Substitutions in a Minibinder Against a DUF4440 Protein

The target was a DUF4440 domain-containing protein from unclassified Roseateles.

Target sequence: MAAVPHDAACVQSSDDVKQVANIRRQLWTALNQGNLDATMALLDQRAVLVGPDVNGAEPLANAVGTPGQIHDFLATKVMAAGYQFNLVGGHGLVALDCNVAVAAEKTKVSRDGNASEMIISTTLKKTDGHWQLWLLNLGKLP

Starting binder: MTLEELMKEVEALLNDPKPSKKDQKKVIKEGKKFLKKEYFINFEDDDDVMKVLKQMLLSIKLNQ

In silico complex, binder last:
Amino acid sequence: MAAVPHDAACVQSSDDVKQVANIRRQLWTALNQGNLDATMALLDQRAVLVGPDVNGAEPLANAVGTPGQIHDFLATKVMAAGYQFNLVGGHGLVALDCNVAVAAEKTKVSRDGNASEMIISTTLKKTDGHWQLWLLNLGKLP
Amino acid sequence: MTLEELMKEVEALLNDPKPSKKDQKKVIKEGKKFLKKEYFINFEDDDDVMKVLKQMLLSIKLNQ
Repeated sequence: MAAVPHDAACVQSSDDVKQVANIRRQLWTALNQGNLDATMALLDQRAVLVGPDVNGAEPLANAVGTPGQIHDFLATKVMAAGYQFNLVGGHGLVALDCNVAVAAEKTKVSRDGNASEMIISTTLKKTDGHWQLWLLNLGKLP
Repeated sequence: MTLEELMKEVEALLNDPKPSKKDQKKVIKEGKKFLKKEYFINFEDDDDVMKVLKQMLLSIKLNQ
């Protein structure tokens, strides 16, 4: 079911919901393929990656917020580590306003034959009519 | 409870160096109710609820 807008004066359209779903699908595809360029292309220029979650209590204090830092993190800590992300269901989309959505997706995260199910949260922001990933929180990868 | 009220409670909980179990359960309960009522999202795991609430708070702060 598509997300219900929180603010009645600011409503996400069915086209917005479709664009957001497409970007989320492209993210998982690109990450699983080890396609760093495709992954980076989905990100807003001001995107923030939250992680690693080892410092937990102040997530933004441990955020990586430059394209180079995000690039290096994804390359070394995600793709080179061999993580795979498979959607298994139990997801939702929260419309924080008409230009900001939080997606929460139940994902089977696996590496080296070990797997666990976790919720991975992403925030998407629409700028100039186009949705991009803006806050990526992979959490504590198994 | 409104989104603004819920986010204030989430922020207060996260800024508390020793949050009580009662306060943690209250925020999770209100978060579950909010997500179910407003967005038809049903999480069973309290950790999942809290993760989403934290993401919402961070997203709001970054958008300001």

All structures and binding outcomes here are computer predictions, not measurements.

Here's what N63L, at the end of the binder's third helix, did to predicted affinity: it left it about unchanged. Asparagine had hydrogen-bonded to target K125 and rested against W134. Leucine lost the bond but lay against both residues and V100, apparently an even trade. It was not kept.

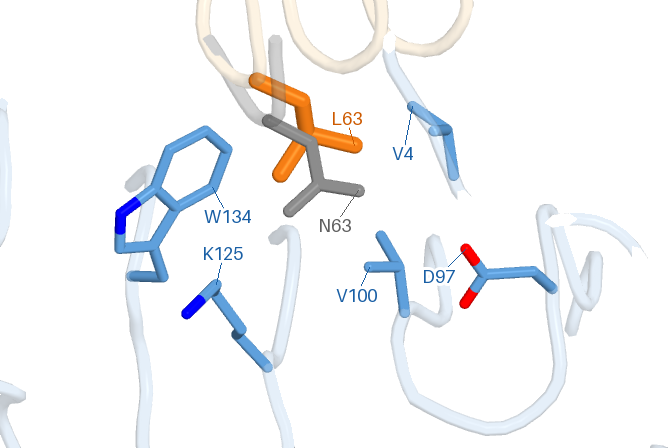
N63L beside target V100, K125 and W134, with the old side chain gray, the new one orange and target residues blue. The close-ups each come from a single predicted structure, whose polar contacts are dashed; the text follows the consensus of the predictions, so the two can differ.

The takeaway for M56E with L58Q, in the same helix, was that predicted binding deteriorated sharply. Methionine had touched target L96, and leucine P59, L60 and L135. The variant could not be placed reliably, perhaps because polar groups suited these greasy surfaces poorly.

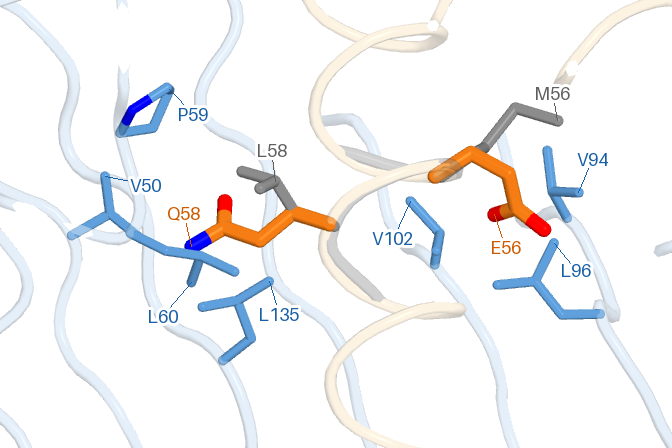
M56E and L58Q laid onto the earlier pose, near target P59, L60, L96 and L135.

D48I, also in the third helix, was predicted to improve binding greatly. Aspartate had contacted only target I119, whereas isoleucine also reached H91, A104 and K106, and the binder shifted its pose. A branched hydrocarbon probably covered this patch better than a carboxylate, which is costly to shield from water. This became the best design so far.

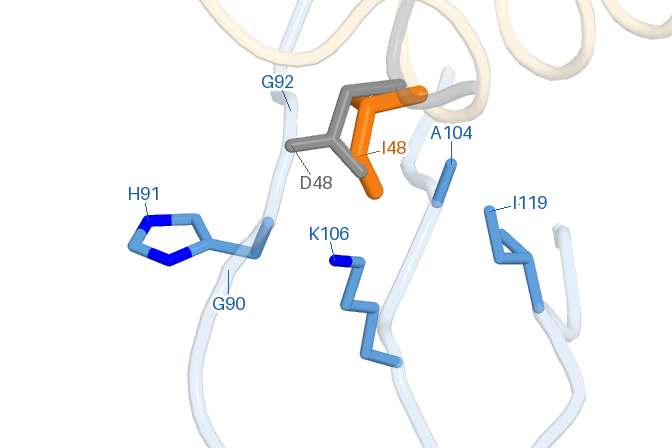
D48I near target H91, A104, K106 and I119, with the old binder laid onto the new pose.

Here's what E38N and Q55E did together: they lowered predicted affinity steeply. In the second helix, position 38 lost its backbone hydrogen bond to target H6. In the third, glutamate kept glutamine's bonds to target S121 and T123 but exchanged one to the L135 backbone for one to the T123 backbone. These modest changes did not clearly explain the drop.

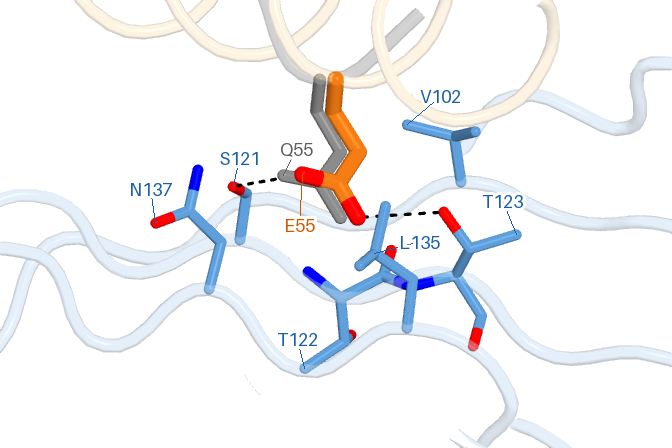
Q55E among target V102, S121, T123 and L135.

For K37E, Q55E and L58E, the takeaway was much poorer predicted binding. The lysine had made no lasting contact, the glutamine had bonded to target S121 and T123, and the leucine had lain against P59 and L60. No dependable pose emerged. Charge in place of that leucine was one plausible cause.

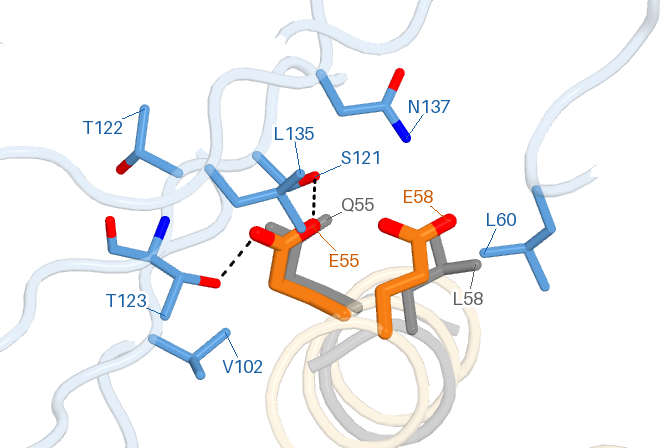
Q55E and L58E near target L60, S121, T123 and L135.

K51Q, Q55E and S59Y, all in the third helix, were predicted to improve binding. Glutamine kept lysine's contacts with target A104, I119 and S121 and added a hydrogen bond to S121. Glutamate bonded to S121 and T123. Serine had bonded to T123, whereas tyrosine spread over L96, V100, T123 and W134, plausibly burying more nonpolar surface. No single substitution could take the credit, but E55 was evidently acceptable in this company. All three were carried forward.

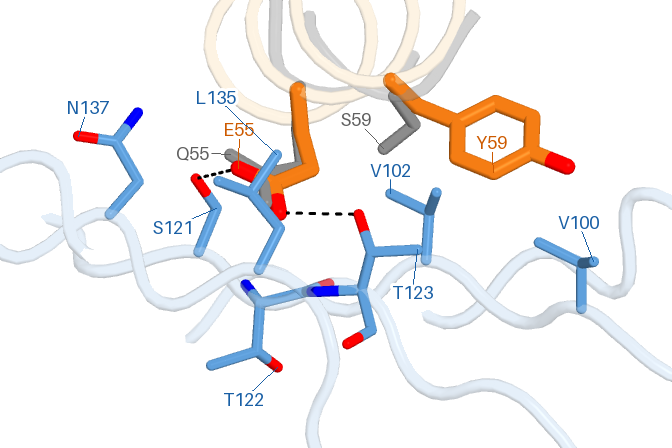
Q55E and S59Y near target V100, V102, S121 and T123.

Here's what Q51N did to this binder: it lowered predicted affinity. Asparagine still touched target I119 but lost A104 and the hydrogen bond to S121. It carries the same amide as glutamine on a chain one carbon shorter, so reach probably mattered.

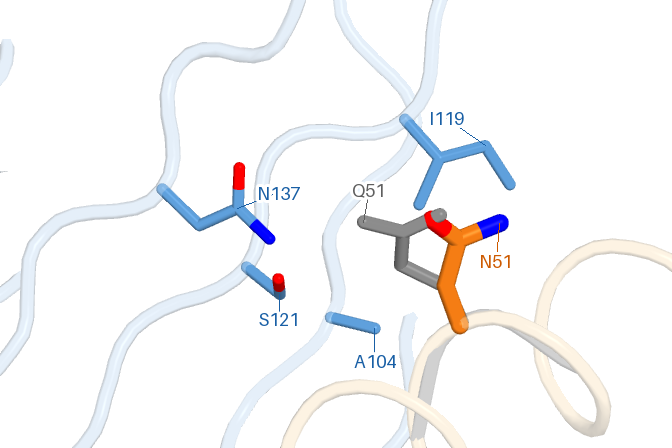
Q51N beside target A104, I119 and S121.

With F40G, I48D and Y59A, the takeaway was a large loss of predicted binding. Loop position 40 had no lasting contact before or after. Aspartate only grazed target G90, H91 and I119, and alanine only brushed L96, T123 and W134. Undoing the nonpolar coverage at both sites probably hurt, and glycine may have loosened the loop.

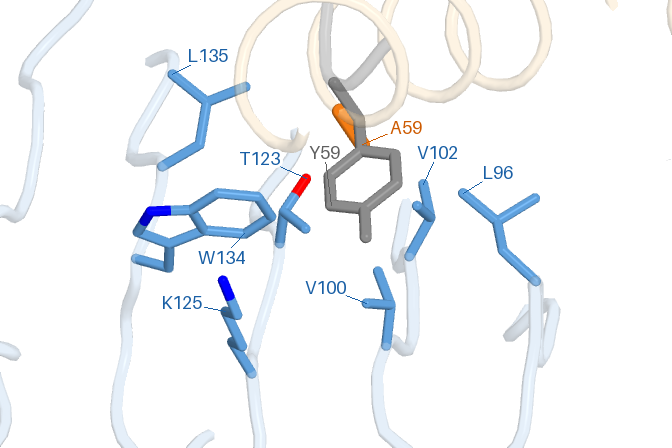
Y59A facing target L96, V100, T123 and W134.

L35I, Q51I and E55L were predicted to weaken binding greatly. The original leucine, in the second helix, had touched target V94, while Q51 and E55 had both bonded to S121, and E55 to T123 as well. The new pose was uncertain, but hydrocarbon side chains could not have supplied those bonds.

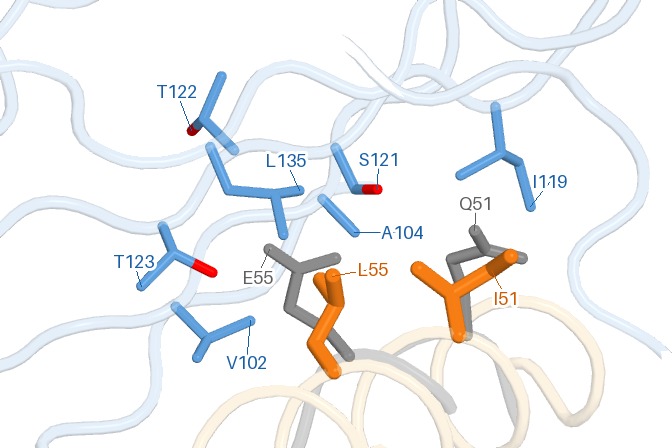
E55L and Q51I near target A104, I119, S121 and T123.

Here's what F43Y, Q51R and Y59M did: they cut predicted affinity sharply. The loop phenylalanine had lain on target G92 and V94, the glutamine had bonded to S121, and the tyrosine had covered L96, V100 and W134. Arginine's bulk or the loss of tyrosine's ring may have mattered, but without a trustworthy pose the cause stayed open.

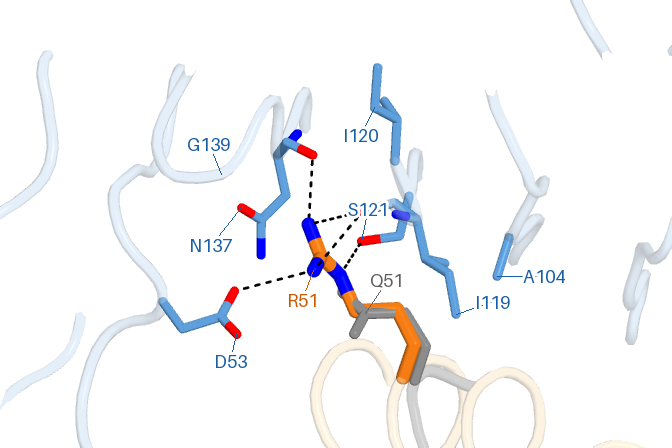
Q51R near target A104, I119, S121 and N137.

The takeaway for E55F, L58Q and Y59I was that predicted binding fell steeply. This variant also lacked a reliable placement. It removed the group that bonded to target S121 and T123, the leucine against P59 and L60, and the ring against W134, and any of these losses could have contributed.

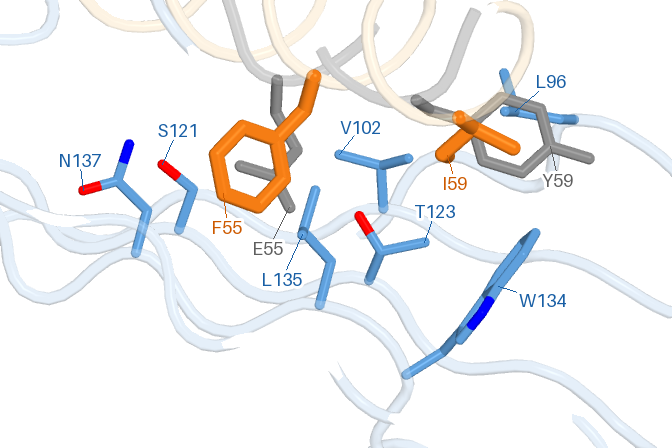
E55F and Y59I near target L96, S121, T123 and W134.

Y59D with L62F was predicted to weaken binding severely. Aspartate gave up tyrosine's broad contacts for a salt bridge to target K125. Near the end of the third helix, phenylalanine kept leucine's contacts with target V48 and L60 but traded W134 and L135 for V50 and A63. The salt bridge apparently could not compensate.

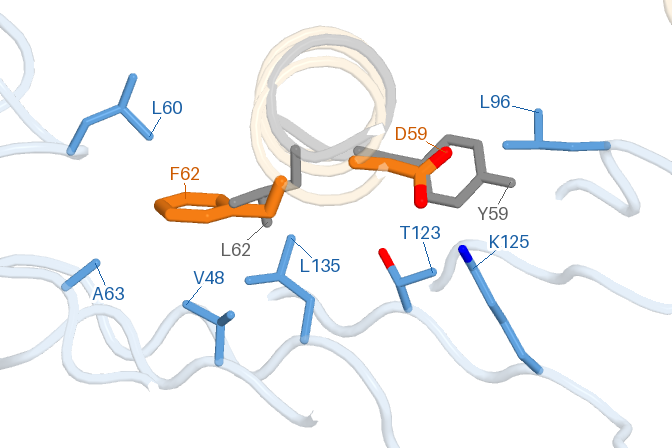
L62F and Y59D near target V48, L60, A63 and K125.

Here's what Y39M and L62W did to predicted affinity: they lowered it greatly. Tyrosine, in the second helix, had rested on target V94, A95 and L96, while methionine found no stable contact. Tryptophan kept V48, L60 and W134 but lost L135. Both aromatic replacements of L62 lost that contact, hinting that leucine fitted better, though neither was tested alone.

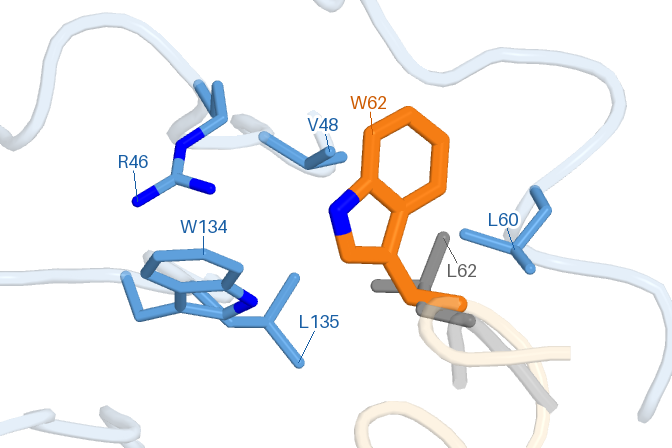
L62W among target V48, L60, W134 and L135.

For I41V with F43M, in the loop before the third helix, the takeaway was better predicted binding. Both original residues had touched target V94. Valine now only skimmed L93, and methionine kept just phenylalanine's contact with G92. The contacts did not explain the gain. The pair joined the best design so far.

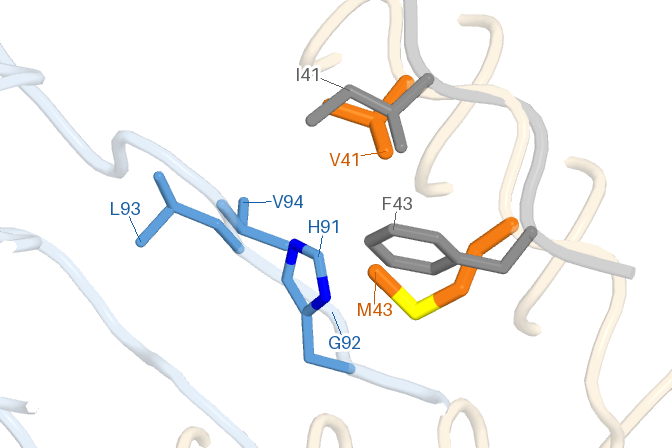
F43M and I41V beside target G92, L93 and V94.

E55D was predicted to have little effect on binding. The shorter aspartate lost glutamate's bonds to target T123, but kept one to S121 and gained one to N137. This polar patch seemed to accept more than one bonding arrangement. Glutamate stayed.

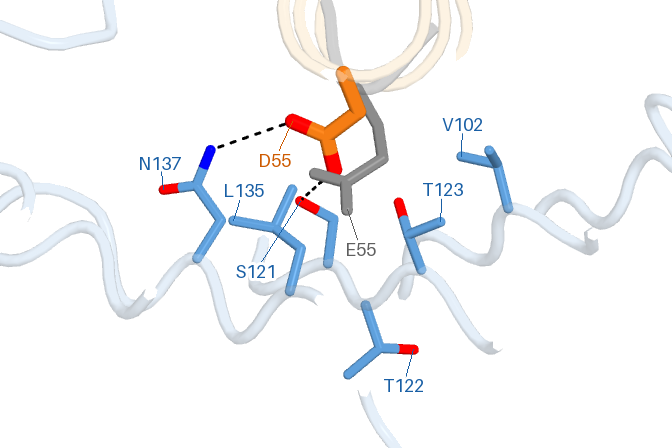
E55D among target S121, T123, L135 and N137.

Here's what Q51M, M56R and N63D did: they lowered predicted affinity markedly. Methionine kept glutamine's neighbors but lost the hydrogen bond to target S121. Arginine still touched L96, now bringing charge near a nonpolar residue. Aspartate turned a faint contact with K125 into a salt bridge, which again accompanied a net loss.

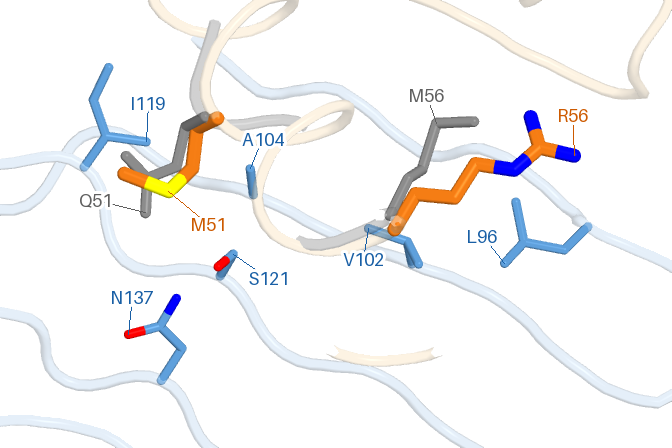
Q51M and M56R near target L96, A104, I119 and S121.

The takeaway for M7K, Q51M and E55A was far weaker predicted binding. Position 7, in the first helix, made no lasting target contact either way. Methionine lost the bond to target S121, alanine scarcely reached S121 and T123, and the pose shifted. Leaving these hydroxyls without their binder partners was a likely cost.

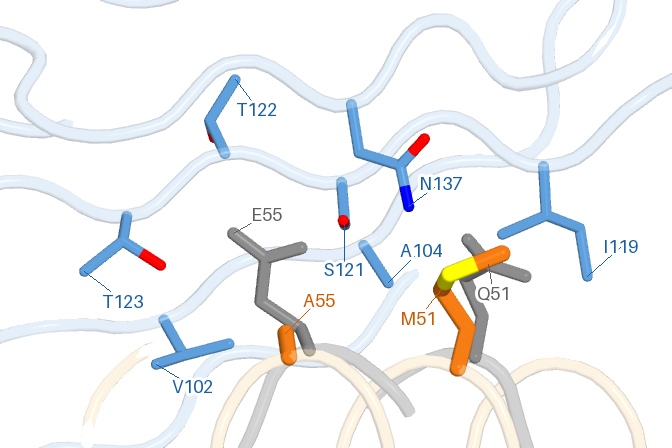
E55A and Q51M near target V102, I119, S121 and T123.

E38Q with L58H was predicted to weaken binding. Position 38 moved from grazing target H6 to touching V94, while binder Y39 lost V94 and L96. Histidine kept leucine's contact with target P59 and added a hydrogen bond to N137. The displaced Y39 contacts may have outweighed that bond.

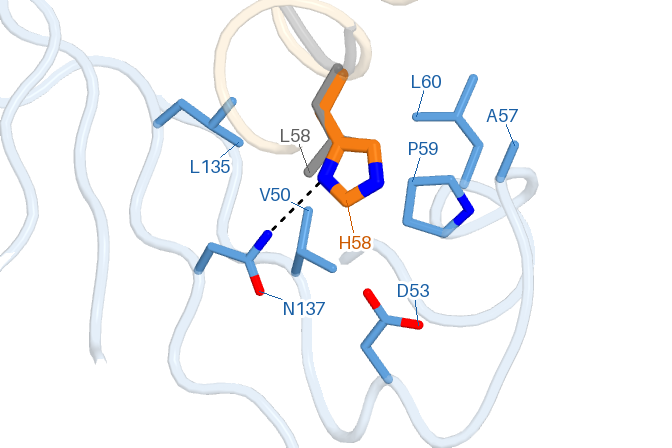
L58H near target P59, L60, L135 and N137.

The best design overall carried I41V, F43M, D48I, K51Q, Q55E and S59Y. It had a confidently modelled interface and was predicted to bind far better than the starting binder.

Final binder: MTLEELMKEVEALLNDPKPSKKDQKKVIKEGKKFLKKEYFVNMEDDDIVMQVLKEMLLYIKLNQ

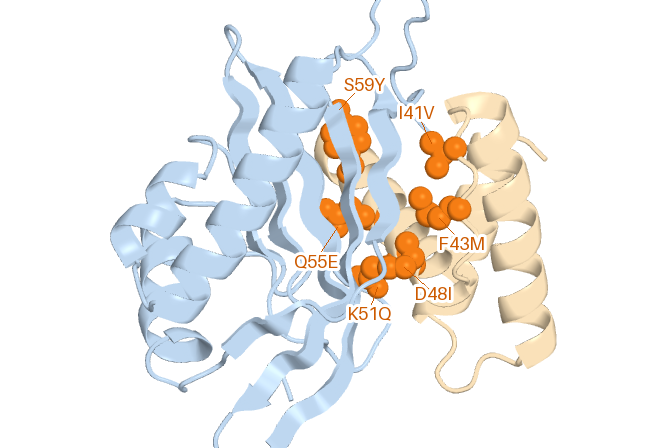
The final complex, with the target pale blue, the binder pale orange and the side chains that differ from the start as orange spheres.

The predictions favored a third helix that matched the mixed chemistry of the target's strands. The clearest single gain was a branched nonpolar residue at binder position 48, against target H91, A104, K106 and I119. In the middle, they favored hydrogen-bonding side chains: glutamine at 51, long enough to reach target S121, and glutamate or aspartate at 55, near S121, T123 and N137.

On weaker evidence from combined substitutions, they favored binder Y59 over target L96, V100 and W134, and binder L62 among target V48, L60, W134 and L135. The same held for binder M56, L58 and Y39 on nearby nonpolar surface, and for the V41 and M43 loop pair. They disfavored shortening Q51, and variants that put nonpolar residues at 51 or 55, polar ones at 56 or 58, or aromatic ones at 62. Salt bridges to target K125 did not rescue the variants that formed them.